# Mutating a nanobody against a DUF4387 domain-containing protein

The target is a DUF4387 domain-containing protein from Bacillota.

Target sequence: MAETKNIRELVDVIRSKNAGPYEITFDFIFKSFDIYEKVKASKVINERLIAELYDIAIEDVISVINYDQAKAIKATIVRPRSSGAVGETDVYGAQQHAPLLSIEVPWERSKYEED

Starting nanobody: QVQLQESGGGLVQAGGSLRLSCAASERSSSVIDLGWFRQGPGKEREFAAAIGWNTGRTYYADSVKGRFTISRDNDKNTVYLQMNSLKPDDTAVYYCAALVLIRLPDGGYSIFWGYWGQGTQVTVSS

A model of the two together, with the target as the first chain:
Amino acid sequence: MAETKNIRELVDVIRSKNAGPYEITFDFIFKSFDIYEKVKASKVINERLIAELYDIAIEDVISVINYDQAKAIKATIVRPRSSGAVGETDVYGAQQHAPLLSIEVPWERSKYEED
Amino acid sequence: QVQLQESGGGLVQAGGSLRLSCAASERSSSVIDLGWFRQGPGKEREFAAAIGWNTGRTYYADSVKGRFTISRDNDKNTVYLQMNSLKPDDTAVYYCAALVLIRLPDGGYSIFWGYWGQGTQVTVSS
């Protein structure tokens, strides 16, 4: 079974922002270029994953883009909505952070750790 | 704002045990996790373990699974790292850290390891 690392040990910051009235962006900014390149190469942060995490249609994941110079991956989605939700006006309630912290990235053990 | 103070480090022989403590100066609603990173000689700082401040969920680096146990005492704002079956490769400065969620004025948020202790040395000899 492949070894994994949780996203919290790989990032400097995860940021969520409104990208207009109906869109949310998530930025994953990684600690180093080496870590960023491994996460990018794994392709684990992709449109299908984001759709699954937020229980939205894949068509509502607008983009997942790599920014090499910033060591970052940016995902943009259509803002999720819940029928009859009281928190519709509470942006913090609608932008749950826990799904992003569940991300596990496939990770090869370093040769040092195996030796 | 939140200050983290580690204690419990020291010198121990291989196969031995140590228990680290990290006391937070206050309980902050912005803290999601408390955890431990470590930095061995000539190495980059690496994640060791974390526990959800409110959820109690635990996370471990593969290199420490089965040997280290993280726990918390919310009444004392303290987390503990029980380190068993210590190996020389566990030699490092151990840092307590807090994963925080900061809400932004535009309704978004940032999540990052925002508070760090000064570190406590753990040395495992043969």
């Amino acid at each position: 079974m492949a070894e994994t690392k949780n996203i919290r040990e790989l990032v400097d910051v995860i940021r969520s922002k409104n990208a207009g009235p109906y869109e949310i962006t998530f930025d994953f900014i990684f600690k180093s270029f080496d870590i960023y390149e491994k996460v990018k190469a794994s392709k684990v942060i992709n449109e299908r994953l984001i759709a699954e995490l937020y229980d939205i249609a894949i068509e509502d994941v607008i983009s997942v883009i790599n920014y090499d110079q910033a060591k970052a991956i940016k995902a943009t989605i259509v803002r999720p909505r819940s029928s009859g939700a009281v928190g519709e006006t509470d942006v913090y309630g609608a932008q749950q952070h826990a799904p992003l912290l569940s991300i596990e990235v496939p990770w090869e053990r370093s040769k040092y750790e195996e030796d | 704002q939140v200050q983290l103070q580690e204690s419990g480090g020291g010198l121990v022989q291989a196969g031995g045990s140590l228990r680290l403590s990290c006391a937070a100066s206050e309980r902050s609603s912005s803290v999601i996790d408390l955890g431990w990173f470590r930095q061995g000689p000539g190495k980059e700082r690496e994640f060791a373990a974390a526990i959800g401040w409110n959820t109690g969920r635990t996370y471990y680096a593969d290199s420490v699974k089965g040997r280290f146990t993280i726990s918390r005492d919310n009444d004392k704002n303290t987390v503990y790292l029980q380190m068993n079956s210590l190996k020389p490769d566990d030699t490092a400065v151990y840092y307590c850290a807090a994963l925080v969620l900061i809400r932004l004025p535009d309704g978004g948020y940032s999540i990052f390891w925002g508070y760090w202790g000064q570190g406590t040395q753990v040395t495992v000899s043969s």

Every structure and every effect on binding described here is a computer prediction, with nothing measured.

## Round 1: L99Y and L104I

With L99Y and L104I in the binder's CDR3 loop, predicted affinity falls far below that of the starting design. Originally, L99 only grazes target R8, while L104 rests against target R15. The variant has no reliable predicted placement, so there are no new contacts to compare. Either tyrosine's bulk or isoleucine's branching near the backbone could be responsible. The starting design remains the running best.

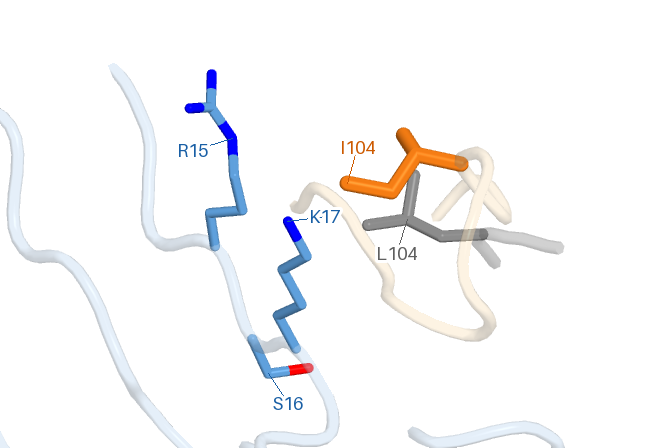
L104I beside target R15, S16 and K17, with the old side chain in gray, the new one in orange and target residues in blue. These views use one predicted model apiece and draw its polar contacts as dashes; only those that persist from model to model count as bonds in the text.

## Round 2: Y109W and S110E

The CDR3 pair Y109W and S110E ranks better than the running best. W109 keeps tyrosine's backbone hydrogen bond with target S16 and its contact with H97. It gives up target Q95, but reaches I14, R15, F26 and L100 and hydrogen bonds to Q96. The larger ring plausibly covers this partly hydrophobic patch more fully.

Where S110 hardly meets the target, E110 lies against target V13 and R15 and forms a salt bridge with the latter. Binder I111 also gains contact with target L101. Either mutation could account for the gain, and both carry forward.

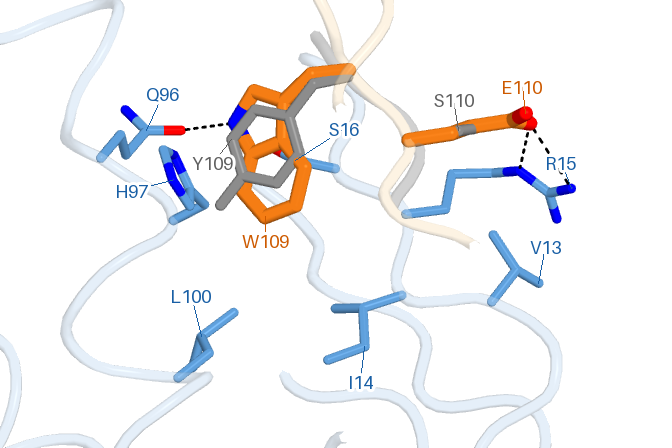
Y109W and S110E with target V13, I14, R15, S16, Q96, H97 and L100.

## Round 3: D33N and G107L

Combining D33N in CDR1 with G107L in CDR3 puts the design far behind in the prediction. D33 forms a salt bridge with target R8, which neutral asparagine cannot reproduce. G107 only brushes target N18, but leucine there could restrict the loop's shape. No trustworthy complex emerges to distinguish these explanations, and both mutations are dropped.

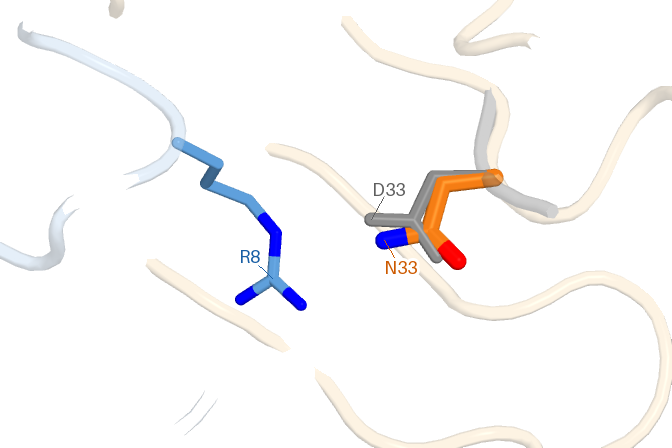
D33N near target R8, with the variant overlaid on the earlier design's pose.

## Round 4: D106P and G108R

D106P and G108R, both in CDR3, score far below the running best and are discarded. D106 has a backbone hydrogen bond to target N18, and G108 skims target S16 and K17. Proline might distort that backbone, while arginine would bring positive charge near target K17. These are inferences from the earlier structure, since the variant cannot be placed with confidence.

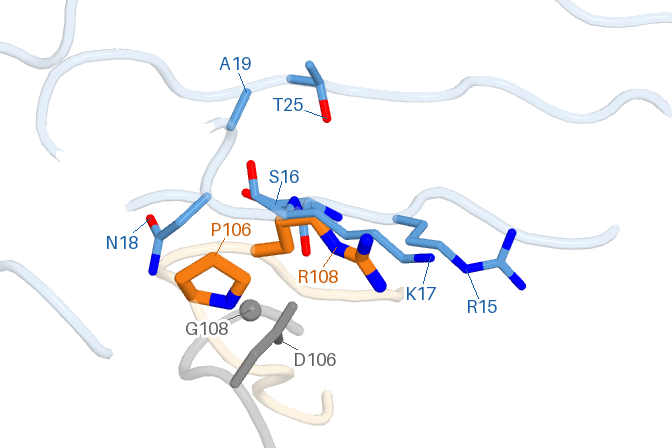
D106P and G108R superimposed on the earlier pose, with target R15, S16, K17, N18, A19 and T25.

## Round 5: E110Y and I111T

Predicted affinity falls sharply with E110Y and I111T in CDR3. Tyrosine cannot supply E110's salt bridge to target R15. Threonine puts a smaller, polar group where I111 sits against target H97 and L101 and shares a backbone hydrogen bond with I14. Either change could hurt, and the variant's position on the target is uncertain. Neither is kept.

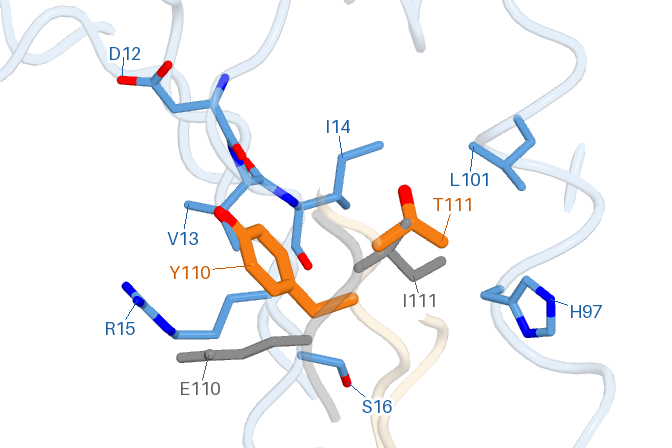
E110Y and I111T laid onto the earlier pose, beside target D12 through S16, H97 and L101.

## Round 6: D106G and I111V

The CDR3 mutations D106G and I111V rank far worse, leaving the running best unchanged. Glycine could loosen the backbone that hydrogen bonds to target N18, and valine offers one carbon less to target H97 and L101. Without a dependable model of this complex, the loss cannot be assigned to either one.

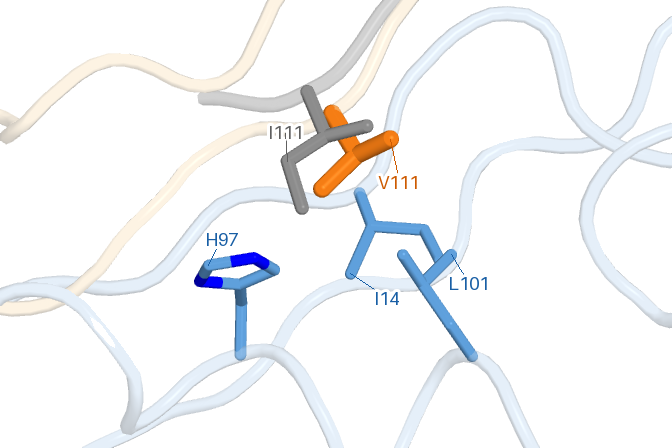
I111V overlaid on the earlier pose, with target I14, H97 and L101.

## Round 7: F112R

On its own, F112R in CDR3 comes out ahead in the prediction and joins the running best. Both phenylalanine and arginine lean on target V13, and arginine additionally places its charge near target R15, which would ordinarily be unfavorable. The gain belongs to this mutation, but the contacts do not explain it.

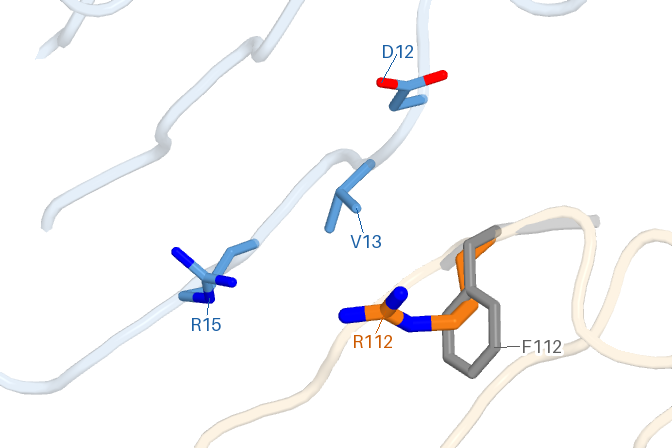
F112R alongside target D12, V13 and R15.

## Round 8: L34M and Y59I

L34M in CDR1 together with Y59I in CDR2 scores below the running best. Position 34 has no consistent contact with the target either way. I59 still touches target N6 and R8 but lacks tyrosine's hydrogen bond to R8. That may contribute, although an indirect effect of methionine on the nanobody is also possible. The pair is left behind.

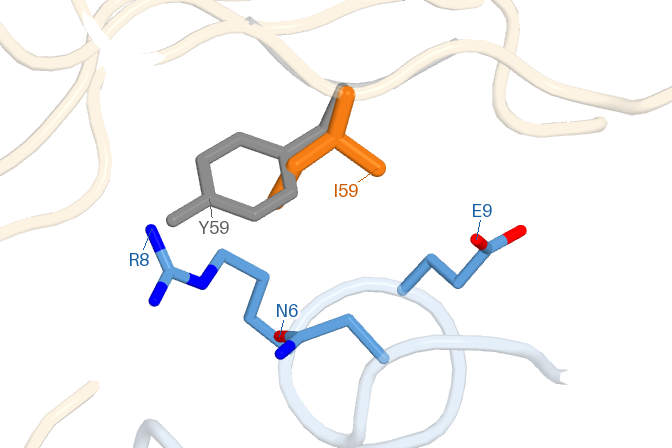
Y59I next to target N6, R8 and E9.

## Round 9: D33E and I111L

Predicted affinity rises with D33E in CDR1 and I111L in CDR3. The longer E33 preserves the salt bridge to target R8, though it no longer has aspartate's close packing there. L111 retains the backbone hydrogen bond with target I14 and the contacts with H97 and L101, and now also nestles against I14.

Elsewhere, framework F47 gains contact with target R8, binder I32 loses target L101, and binder Y59 loses its hydrogen bond to R8. Keeping the chemistry while adjusting reach and shape seems to improve the fit, although the two contributions cannot be separated. Both mutations carry forward.

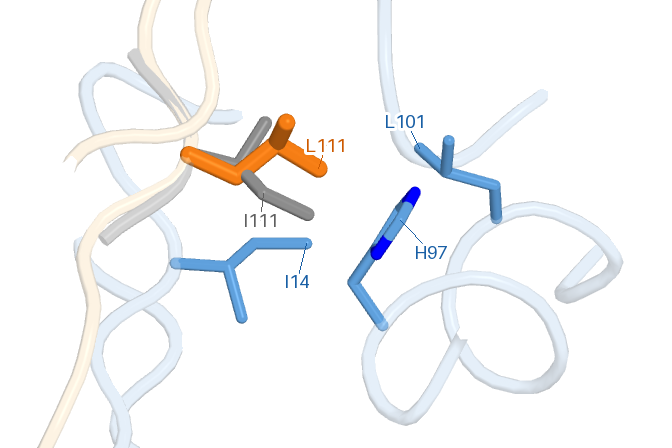
I111L among target I14, H97 and L101.

## Round 10: R103F and L111F

Introducing R103F and L111F into CDR3 makes the design rank far worse. R103 has only a glancing contact with target E88, and F103 has none that persists. F111 keeps leucine's partners, target I14, H97 and L101, along with the backbone hydrogen bond. The ring may fit that space poorly, but such similar contacts offer little explanation for so large a drop. Neither mutation stays.

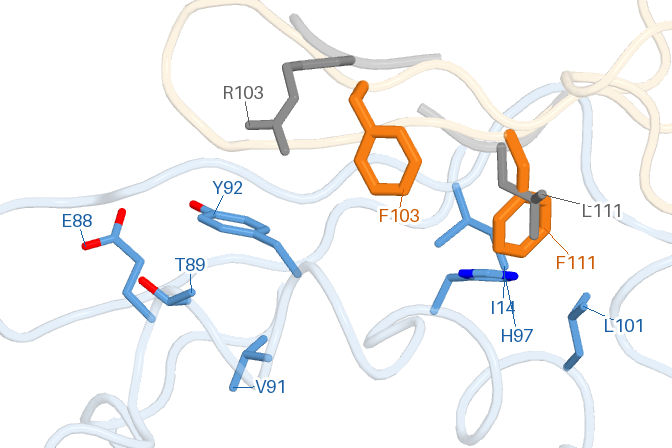
R103F and L111F with target I14, E88, T89, V91, Y92, H97 and L101.

## Round 11: G108Q

G108Q, a single CDR3 mutation, comes out far behind in the prediction and is dropped. Glutamine settles against target K17, which glycine only skims. Binder L101 also gains target A94, and binder W109 gains target G93.

However, D106 loses its backbone hydrogen bond to target N18, and W109 loses its packing against target I14 and S16. A side chain at 108 appears to shift the loop, which would also fit the result with arginine in round 4. New contacts need not compensate for the ones they displace.

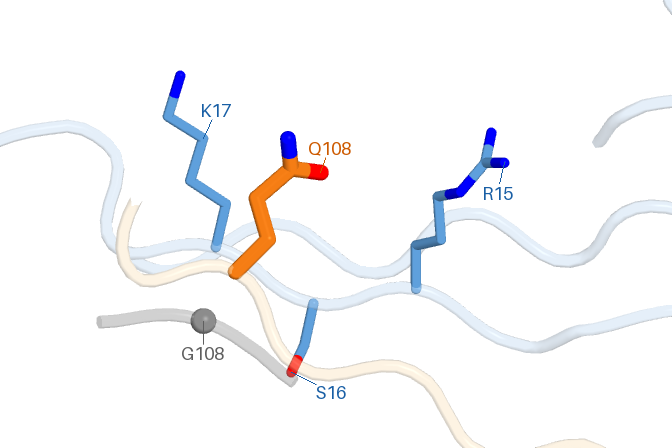
G108Q beside target R15, S16 and K17.

## Round 12: Y59R

With Y59R in CDR2, predicted affinity falls steeply. Tyrosine lies against target R8, so arginine would bring two positive charges together, though the variant yields no reliable complex in which to check this. Taken with the isoleucine variant in round 8, the result suggests that an uncharged aromatic ring suits this spot. Y59 stays.

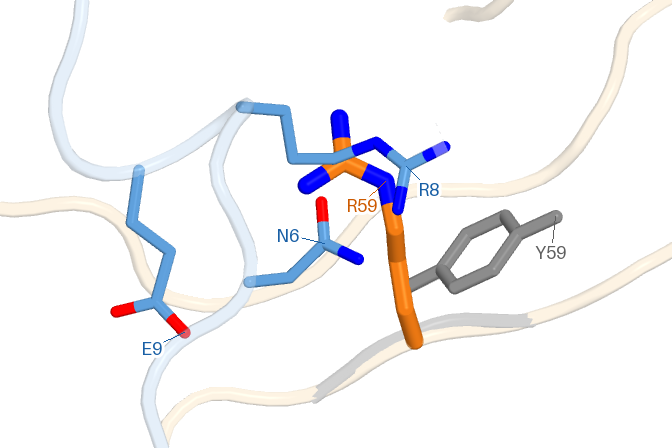
Y59R placed on the earlier pose, near target N6, R8 and E9.

## Round 13: R112Y

R112Y in CDR3 ranks about level with the running best. Tyrosine maintains the contact with target V13 and removes the like charge near R15, with no clear net benefit. Positive charge therefore seems unnecessary here. Both arginine and tyrosine have polar ends that the original phenylalanine lacks, which may be what they have in common. R112 is retained.

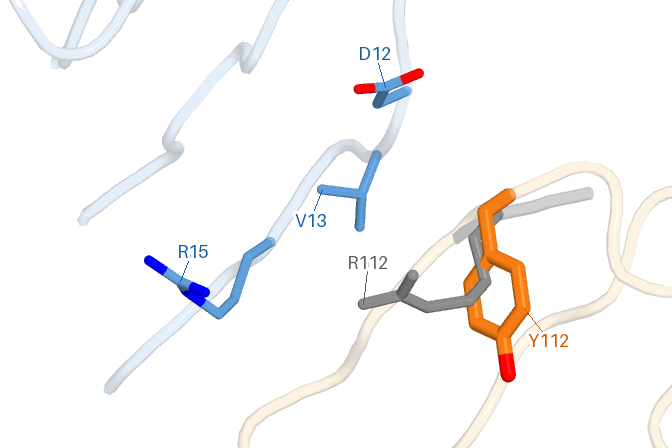
R112Y with target D12, V13 and R15.

## Round 14: R103E

Predicted affinity is essentially unchanged by R103E in CDR3. Arginine's faint contact with target E88 disappears, and glutamate finds no steady partner. Tolerance of a charge reversal suggests that this side chain contributes little. It also casts suspicion on L111F in round 10, without proving that phenylalanine at 103 is harmless. The running best keeps R103.

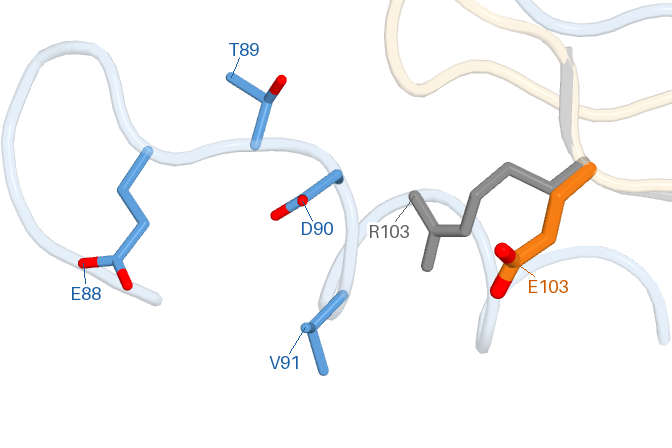
R103E near target E88, T89, D90 and V91.

## Round 15: G107T and L111D

The CDR3 combination G107T and L111D scores far below the running best and is set aside. Aspartate would put a charge where leucine meets target I14, H97 and L101, a largely hydrophobic setting in which shedding water is costly for an acid. Threonine could separately strain the loop where G107 passes target N18. No convincing bound arrangement is predicted, so both remain possibilities.

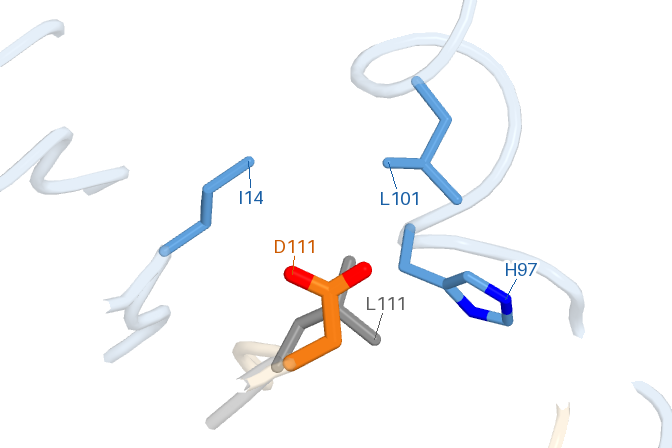
L111D superimposed on the earlier pose, with target I14, H97 and L101.

## Round 16: L104M

L104M in CDR3 ranks worse and is not kept. Leucine rests on target R15 and K17, whereas methionine makes no lasting contact. Binder R103 gains a salt bridge to target D90, but D106 loses its backbone hydrogen bond to target N18, and W109 its packing against target I14 and S16. The same losses occur in round 11, suggesting that leucine helps hold the loop in position.

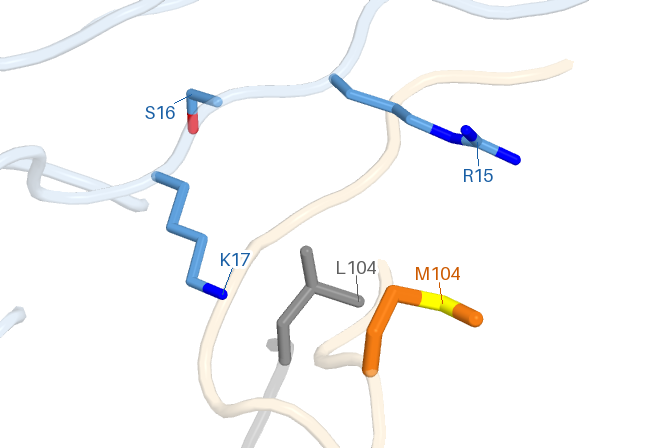
L104M next to target R15, S16 and K17.

## The final design and what the predictions favor

The overall best is the design from round 9, carrying D33E, Y109W, S110E, I111L and F112R. It ranks far better than the start, and its interface is predicted with confidence.

Final nanobody: QVQLQESGGGLVQAGGSLRLSCAASERSSSVIELGWFRQGPGKEREFAAAIGWNTGRTYYADSVKGRFTISRDNDKNTVYLQMNSLKPDDTAVYYCAALVLIRLPDGGWELRWGYWGQGTQVTVSS

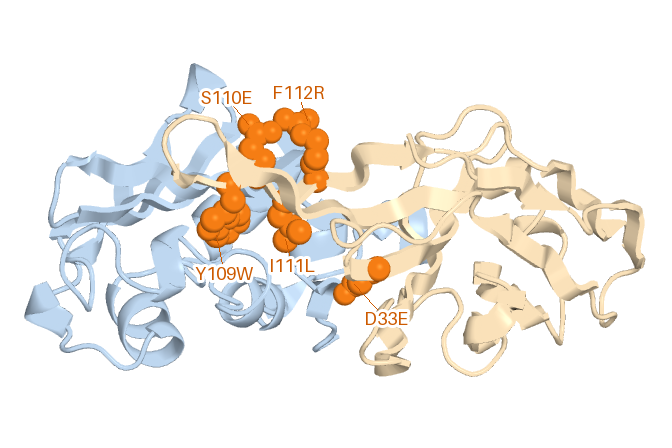
The whole final complex, with the target in pale blue, the binder in pale orange and side chains that differ from the start as orange spheres.

The predictions favor a CDR3 that runs along the target strand from V13 to N18, held by backbone hydrogen bonds from binder positions 106, 109 and 111. The preferred side chains are tryptophan at 109 for the patch around target F26, H97 and L100, glutamate at 110 for target R15, and leucine at 111 for target I14, H97 and L101. Leucine at 104 and glycine at 108 appear to support this arrangement. Position 112 accepts arginine or tyrosine against target V13, and 103 tolerates either charge.

Around target R8, the favored binder offers an acid at 33, surrounded by the aromatic F47, Y59 and W113, although F47 and W113 are never varied.

The clearest things to avoid, each tested alone, are arginine at 59, glutamine at 108 and methionine at 104. Paired mutations argue more tentatively against removing the acids at 33 and 110, replacing D106 or G107, and making position 111 smaller, polar, charged or aromatic.